Interface mutations in a minibinder against a Bacteroides pyogenes ECF-type sigma factor

A single tyrosine was the only aromatic residue in the site, a mostly helical surface otherwise lined with arginines, threonines and a few aliphatic and acidic side chains, with a short serine-containing loop. The site belonged to an ECF-type RNA polymerase sigma factor from Bacteroides pyogenes, and the sequence used may represent one domain of that protein. The binder was a 74-residue minibinder. All structures and effects on binding were predicted by computation, and none was measured.

Target sequence: MENEIELIKGCRAGSDSARKQLYTLYSQRMLAVCFRYTGDMDAAHDVLHDAFIKIFTNFSFRGDSSLTTWITRVMVTQSIDYLRREKKMSRLVVHEEQLPEVPDLPDMRERRSPKSN

Starting binder sequence: MKKPIEQVIKEFVAANQREGEKMKAAGKSVQQTHDAFNLLLADFAKENDLTYDELDELAAALEKSFKAYKASLQ

Structure prediction before any mutation:
């Protein structure tokens, strides 16, 4: 889709219309990914929302894979982090919940093959 | 108890092949098939407790599987 190049450029530039378009294009598809981890639709929506916030805050796609697969990896990473928070919550039962706000969502730039650098 | 990544990749590629045939028989679109492969990626990552590096390896295998799938539609 030739729109993908323009979409990526817009997201890198912080364009609200590009962000809305990306979310519209992928949200339902990626909700299914998140649900496979959470087993709960409300939780899946929360993970999806948090993942997209991180995507928009630091749009680090480098083209090493398809955009869909890159977004899926972000969703998987966020879903793993969600499960870790759920497990920690069930064990500790603390009022001061320390969500890992800096989840180790891989910056694709840092994971680039040596040939790209 | 963790499988070697090479075995996980082999199983994942086989699962992609089976899923692709299922999608073709059901008349699913190319996009629906790619999404199905990404659901399998998520399943394998969860089931095998993959590291982020191992997830990258499966993502590369996914793209190869999808390229082969598209070629099979010619």
């Amino acid at each position: 889709m030739e729109n993908e190049i323009e979409l990526i450029k817009g997201c890198r530039a912080g364009s609200d219309s590009a962000r809305k378009q990306l979310y519209t294009l992928y949200s339902q598809r990626m909700l299914a990914v998140c649900f496979r981890y959470t087993g709960d639709m409300d939780a899946a929506h929360d993970v999806l929302h948090d993942a997209f916030i991180k995507i928009f805050t630091n749009f680090s796609f480098r083209g090493d894979s398809s955009l869909t697969t890159w977004i899926t990896r972000v969703m998987v990473t966020q879903s793993i982090d969600y499960l870790r928070r759920e497990k920690k919550m069930s064990r500790l039962v603390v009022h001061e919940e320390q969500l890992p706000e800096v989840p180790d969502l891989p910056d694709m730039r840092e994971r680039r093959s040596p040939k790209s650098n | 108890m963790k499988k070697p990544i090479e075995q996980v990749i082999k199983e994942f590629v086989a699962a992609n092949q089976r899923e692709g045939e299922k999608m073709k028989a059901a008349g699913k679109s190319v996009q629906q098939t790619h999404d199905a492969f990404n659901l399998l990626l998520a399943d394998f990552a969860k089931e095998n407790d993959l590291t982020y590096d191992e997830l990258d390896e499966l993502a590369a295998a996914l793209e190869k599987s999808f390229k082969a799938y598209k070629a099979s539609l010619q």

The binder met the target with its second and third helices. Helix 2 ran past target R29, V33, R36 and the tyrosine, Y37, with binder D43 forming a salt bridge to R36. Helix 3 lay along target R73, V76 and T77, with binder D56 paired to R73. Each design was compared with its parent, the best design up to that point.

Binding with D35L was predicted to worsen. In the parent, D35 on binder helix 2 lay against target R29 and formed a salt bridge with it. Leucine is similar in size but uncharged, so the loss of that ion pair was a likely cause. The mutant could not be placed reliably on the target, which left its contacts unknown, and the starting design remained the parent.

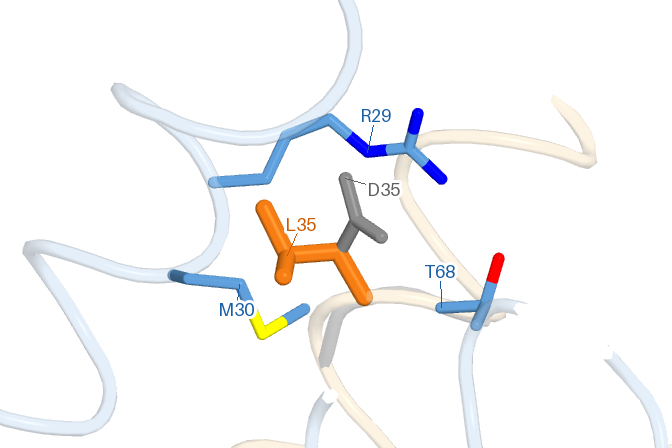
D35L overlaid on the parent's pose near target R29, M30 and T68, with the old side chain in gray, the new one in orange and target residues in blue. These views use one predicted model apiece and draw its polar contacts as dashes; the text goes by what most predictions agree on, which may be fewer bonds.

Should Q31L+L55E be adopted, the target would be expected to be held more weakly. Binder Q31 on helix 2 had rested against target R29, and L55 on helix 3 against R73 and V76. No dependable model of the mutant complex emerged. A carboxylate beside V76 could have been costly despite the nearby arginine, but the two mutations could not be judged separately, and both were dropped.

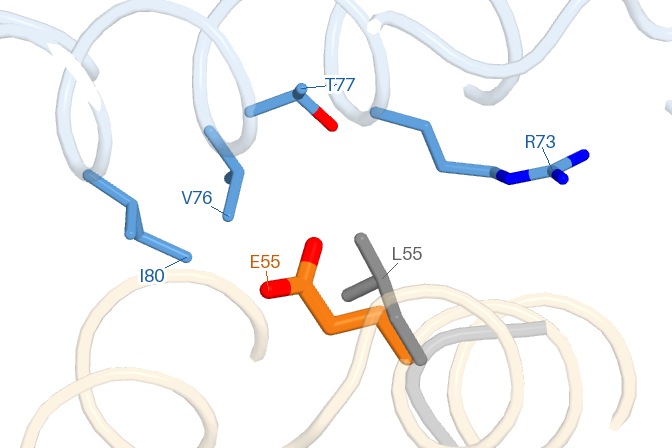
L55E overlaid on the parent's pose, with target R73, V76, T77 and I80.

As for D53E+L55G, the binder was predicted to bind more loosely, and its placement was again uncertain. Binder D53 on helix 3 had made no lasting contact with the target. Glycine at 55 removed the side chain that met target R73 and V76, and it also tends to destabilize helices. That made L55G the more plausible cause, although it was not tested alone. Neither mutation was kept.

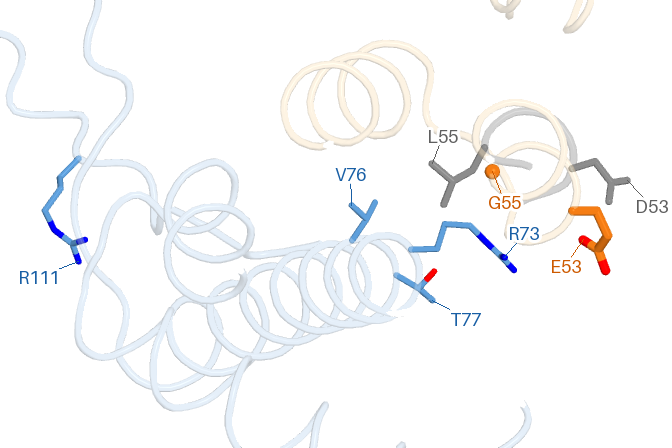
L55G and D53E, shown with target R73, V76 and T77.

L62Y was predicted to weaken binding. Binder L62, on helix 3, had only grazed target T69. A tyrosine ring might have crowded the interface or disturbed the binder's own helices, but the complex was too uncertain for contacts to explain the result. The leucine stayed.

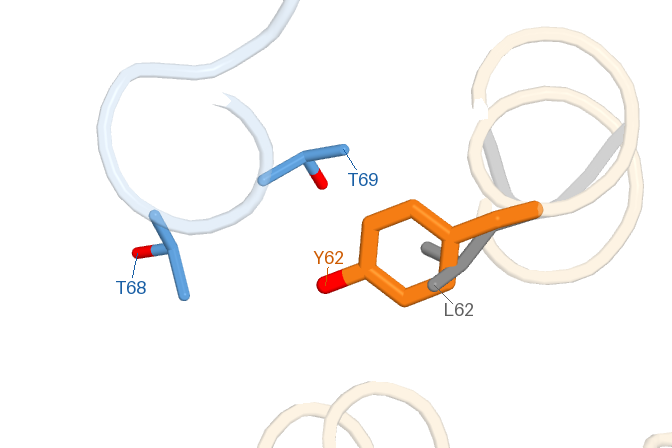
L62Y overlaid on the parent's pose beside target T68 and T69.

If D35Y were adopted, the predicted hold on the target would be weaker. Tyrosine can stack against an arginine, but it cannot reproduce the salt bridge between binder D35 and target R29, and no reliable binding arrangement was found. With both an aliphatic and an aromatic replacement faring worse, the negative charge appeared to be the useful feature. D35 was retained.

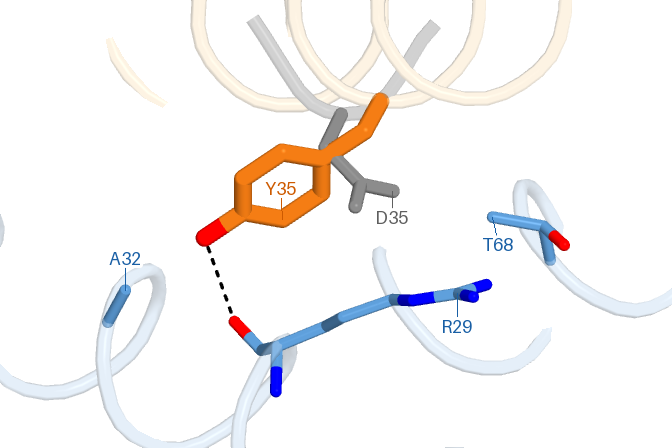
D35Y, shown with target R29, A32 and T68.

With Y52L, the binder was predicted to bind about as well as the parent. Binder Y52 on helix 3 had leaned on target T77, and leucine did the same. Elsewhere, binder N38 gained a hydrogen bond to target T69. The aromatic ring seemed dispensable, but leucine offered no clear advantage and was not carried forward.

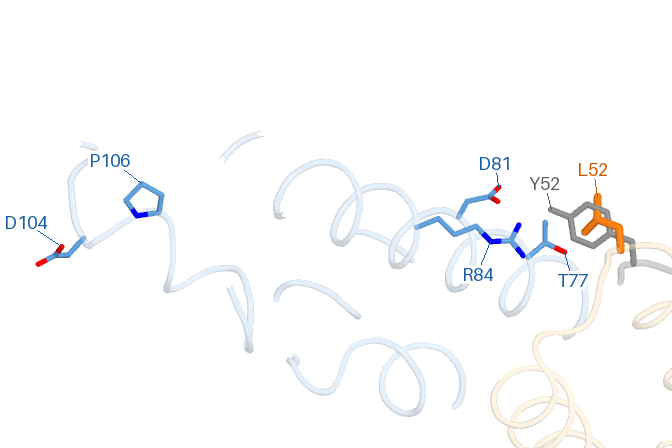
Y52L, shown with target T77, D81 and R84.

Predicted binding worsened with A42L. Binder A42, on helix 2, had sat close enough to target Y37 to hydrogen-bond to it through its own backbone. Leucine may have reached too far for so close an approach, although the mutant gave no trustworthy complex in which to check this. The parent was unchanged.

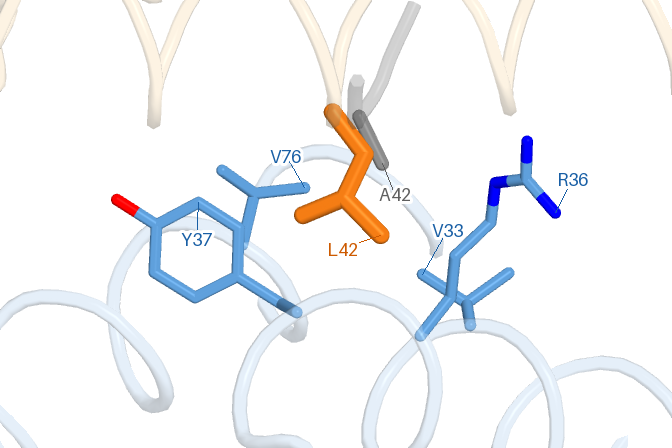
A42L, shown with target V33, R36, Y37 and V76.

Were K46I adopted, the target would be expected to be held less firmly. Binder K46, on helix 2, had lain along target Y37 and hydrogen-bonded to the backbone of R36 and Y37, while its own backbone also bonded to Y37. Isoleucine is shorter and has no amino group, so it presumably could not maintain the side-chain bonds. The mutant was not positioned with any certainty, and the lysine was kept.

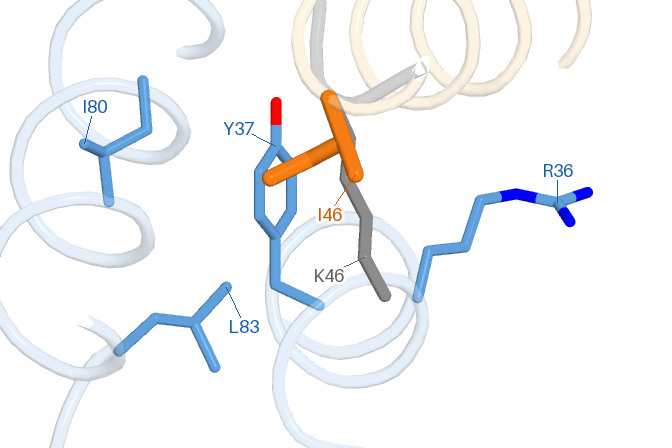
K46I overlaid on the parent's pose, with target R36, Y37 and I80.

In the case of Y52S, predicted binding was about level with that of the parent. The small serine lost the tyrosine's contact with target T77 and made no stable contact in its place. Together with Y52L, this suggested that bulk against T77 contributed little by itself. The starting design continued as the parent.

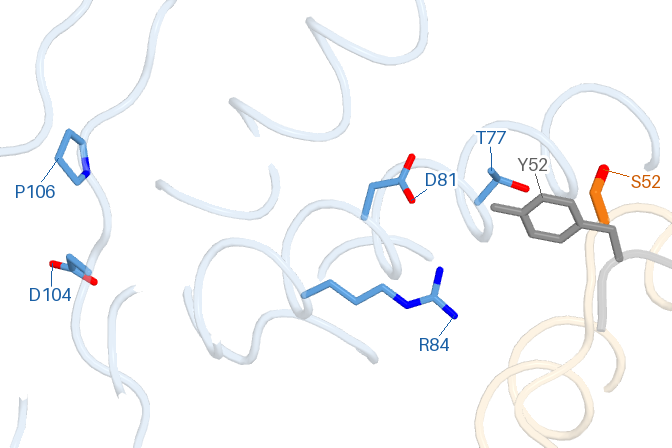
Y52S, shown with target T77, D81 and R84.

Binding with A42V+Y52K was predicted to improve greatly. In place of the alanine's backbone hydrogen bond, binder V42 nestled among target V33, R36, Y37 and V76. Valine may have been large enough to fill this largely nonpolar recess without the longer reach of leucine. Binder K52 kept the contact with target T77 and brought a positive charge near D81. Binder N38 also gained a hydrogen bond to target T69, while Q31 lost its contact with R29. The gain could not be divided between the two mutations, and the double mutant became the parent.

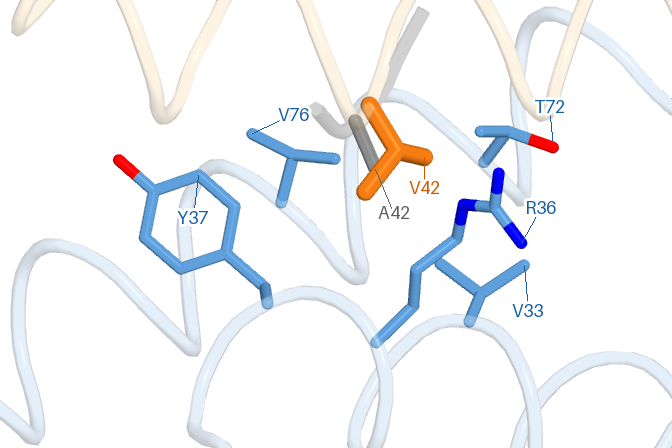
A42V, shown with target V33, R36, Y37, T72 and V76.

Should E63D be adopted, the target would be expected to be held far more weakly. Binder E63, on helix 3, had touched target S65 and hydrogen-bonded to T69 and to both the side chain and backbone of S66. Aspartate kept only the S65 contact. Farther away, binder D43 no longer lay against target R36, and the hydrogen bonds of binder K46 rearranged. Since the charge was conserved, the shorter reach was the likely problem. E63 was retained.

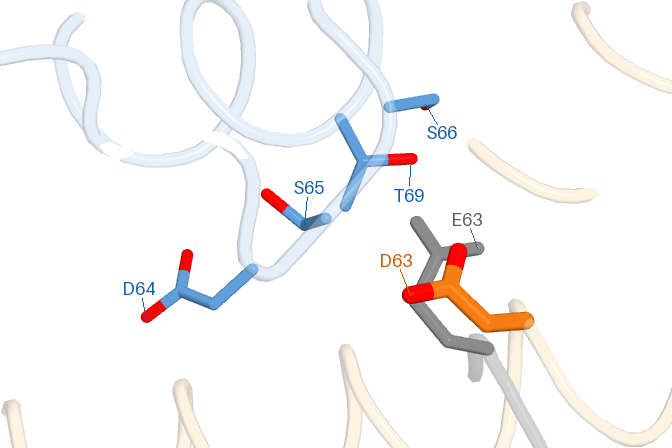
E63D, shown with target D64, S65, S66 and T69.

As for H34N, the binder was predicted to bind far more tightly. In the parent, H34 on binder helix 2 had hydrogen-bonded to target S66 and T69 and rested on T68. Asparagine kept only the bond to S66, and binder N38 took up contact with T68. Binder V42 lost its contact with target V76, and E63 lost a hydrogen bond to S66. These changes did not account for so large a gain, though the smaller amide may have fitted more easily beside the target loop. This design became the parent.

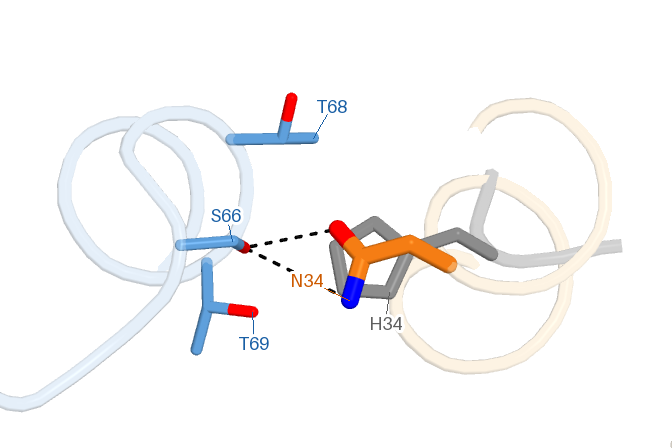
H34N, shown with target S66, T68 and T69.

L55S was predicted to reduce binding. Binder L55 had lain against target R73 and V76, whereas serine merely brushed V76 and I80. Binder V42 also lost contact with target V33. This single mutation pointed to a need for a sizable nonpolar side chain at 55, consistent with the earlier designs that carried glutamate or glycine there. It was not kept.

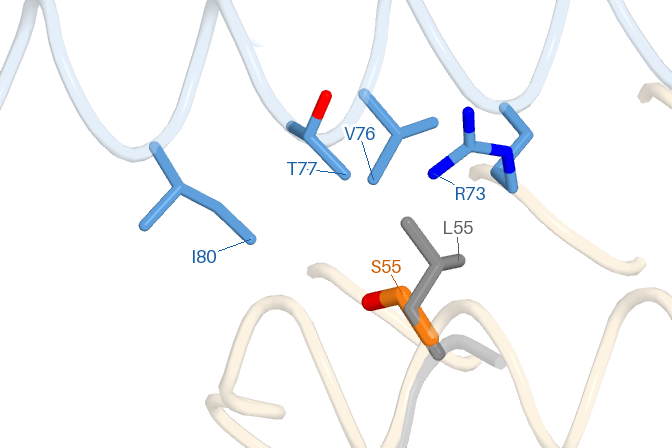
L55S, shown with target R73, V76, T77 and I80.

If E63M were adopted, the predicted hold on the target would be much weaker. In this parent, binder E63 touched target S65 and T69 and hydrogen-bonded to T69 and the S66 backbone. Methionine formed no such bonds and lay against target D64 and S65, and the binder shifted on the target. Length without a polar tip was apparently insufficient, and the glutamate stayed.

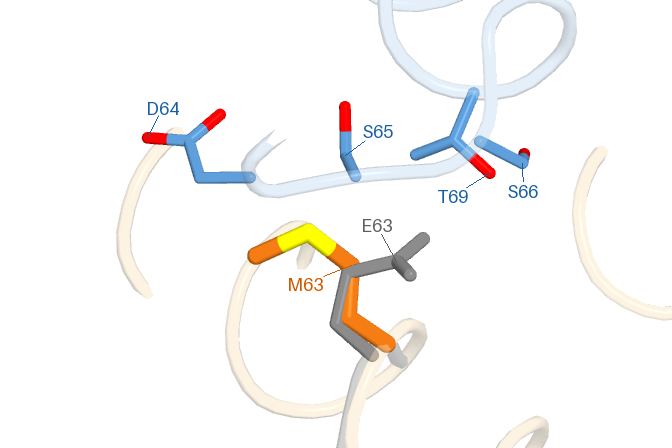
E63M, shown with target D64, S65, S66 and T69.

With K46W+E63Q, the binder was predicted to bind far more loosely. Binder K46 had rested on target Y37, and tryptophan touched both R36 and Y37 and bonded to Y37 through its backbone. Binder Q63 kept the S65 contact and the hydrogen bond to T69, but lost the charge, the close fit against T69 and the bond to the S66 backbone. Other replacements at each position had already fared worse, so either mutation could have been responsible. Both were discarded.

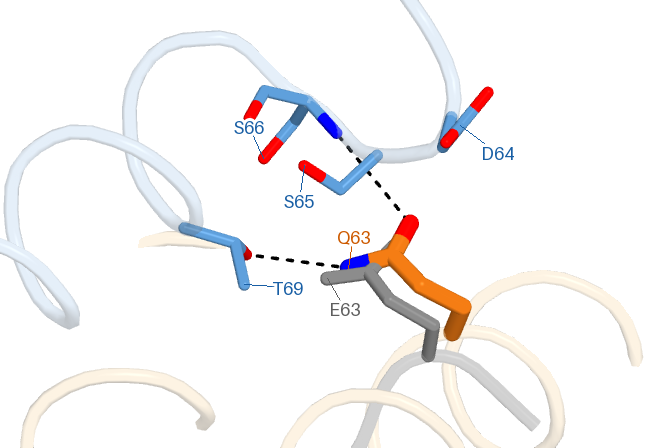
E63Q, shown with target D64, S65, S66 and T69.

Binding with N38D was predicted to improve. Binder N38, on helix 2, had touched target T68, T69 and T72 and hydrogen-bonded to T69. Aspartate engaged T69 alone and kept the hydrogen bond, which a charged acceptor may have strengthened. Binder N34 gained a bond to T69, and V42 regained contact with target V76. Binder E63, however, let go of T69 and the S66 backbone, so those bonds were apparently not essential in this setting. The design was carried forward as the parent.

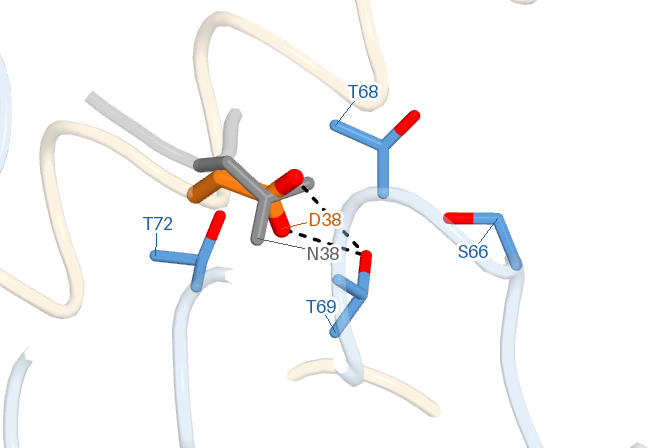
N38D, shown with target S66, T68, T69 and T72.

Should K52Q be adopted, the target would be expected to be held far less firmly. In this parent, binder K52 stretched along target T77, I80 and D81 and formed a salt bridge with D81. Glutamine touched and hydrogen-bonded to T77 but reached neither I80 nor D81, and binder V42 lost contact with target R36. The ion pair was the likely value of the lysine, which would also fit the similar showing of uncharged tyrosine, leucine and serine earlier. K52 was retained.

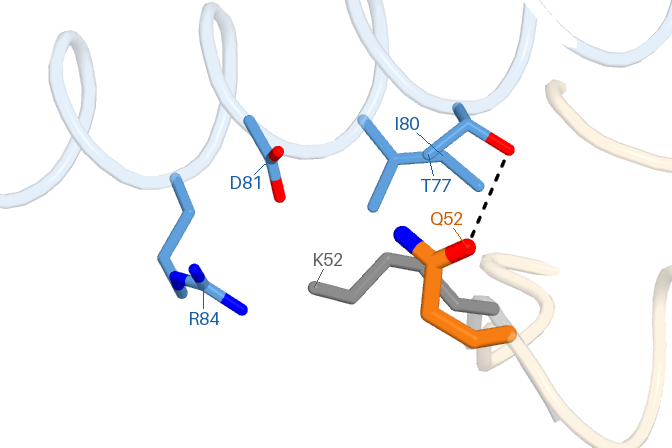
K52Q, shown with target T77, I80, D81 and R84.

The best design overall was therefore H34N+N38D+A42V+Y52K. It was predicted to bind far better than the starting design, and its interface was modelled with confidence.

Final binder sequence: MKKPIEQVIKEFVAANQREGEKMKAAGKSVQQTNDAFDLLLVDFAKENDLTKDELDELAAALEKSFKAYKASLQ

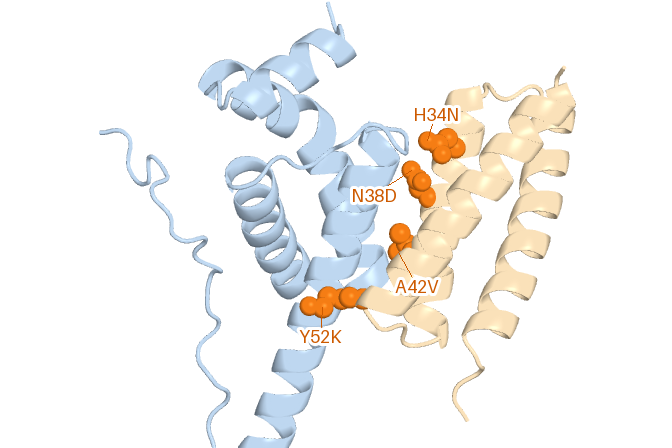
The whole final complex, with the target in pale blue, the binder in pale orange and the side chains that differ from the start as orange spheres.

Overall, the predictions favored a nonpolar center flanked by matched charges and short polar side chains. At the center, binder V42 met target R36, Y37 and V76, and binder L55 met V76 and T77, although the valine was never tested alone. Among the charges, they favored lysine at 52 opposite target D81, aspartate at 35 beside R29, and lysine at 46 along Y37 and the adjoining backbone. Binder D43 and D56 paired with target R36 and R73 in the final model but were never varied. Near target S66 and T69, asparagine at 34 and aspartate at 38 were preferred as hydrogen-bonding partners. Glutamate was preferred at 63, although only its S65 contact remained at the end and its replacements were all tried before N38D. The predictions disfavored hydrophobic side chains at 35, 46 and 63, leucine at 42, tyrosine at 62, small or polar residues at 55, a shorter acid at 63, and loss of the positive charge at 52.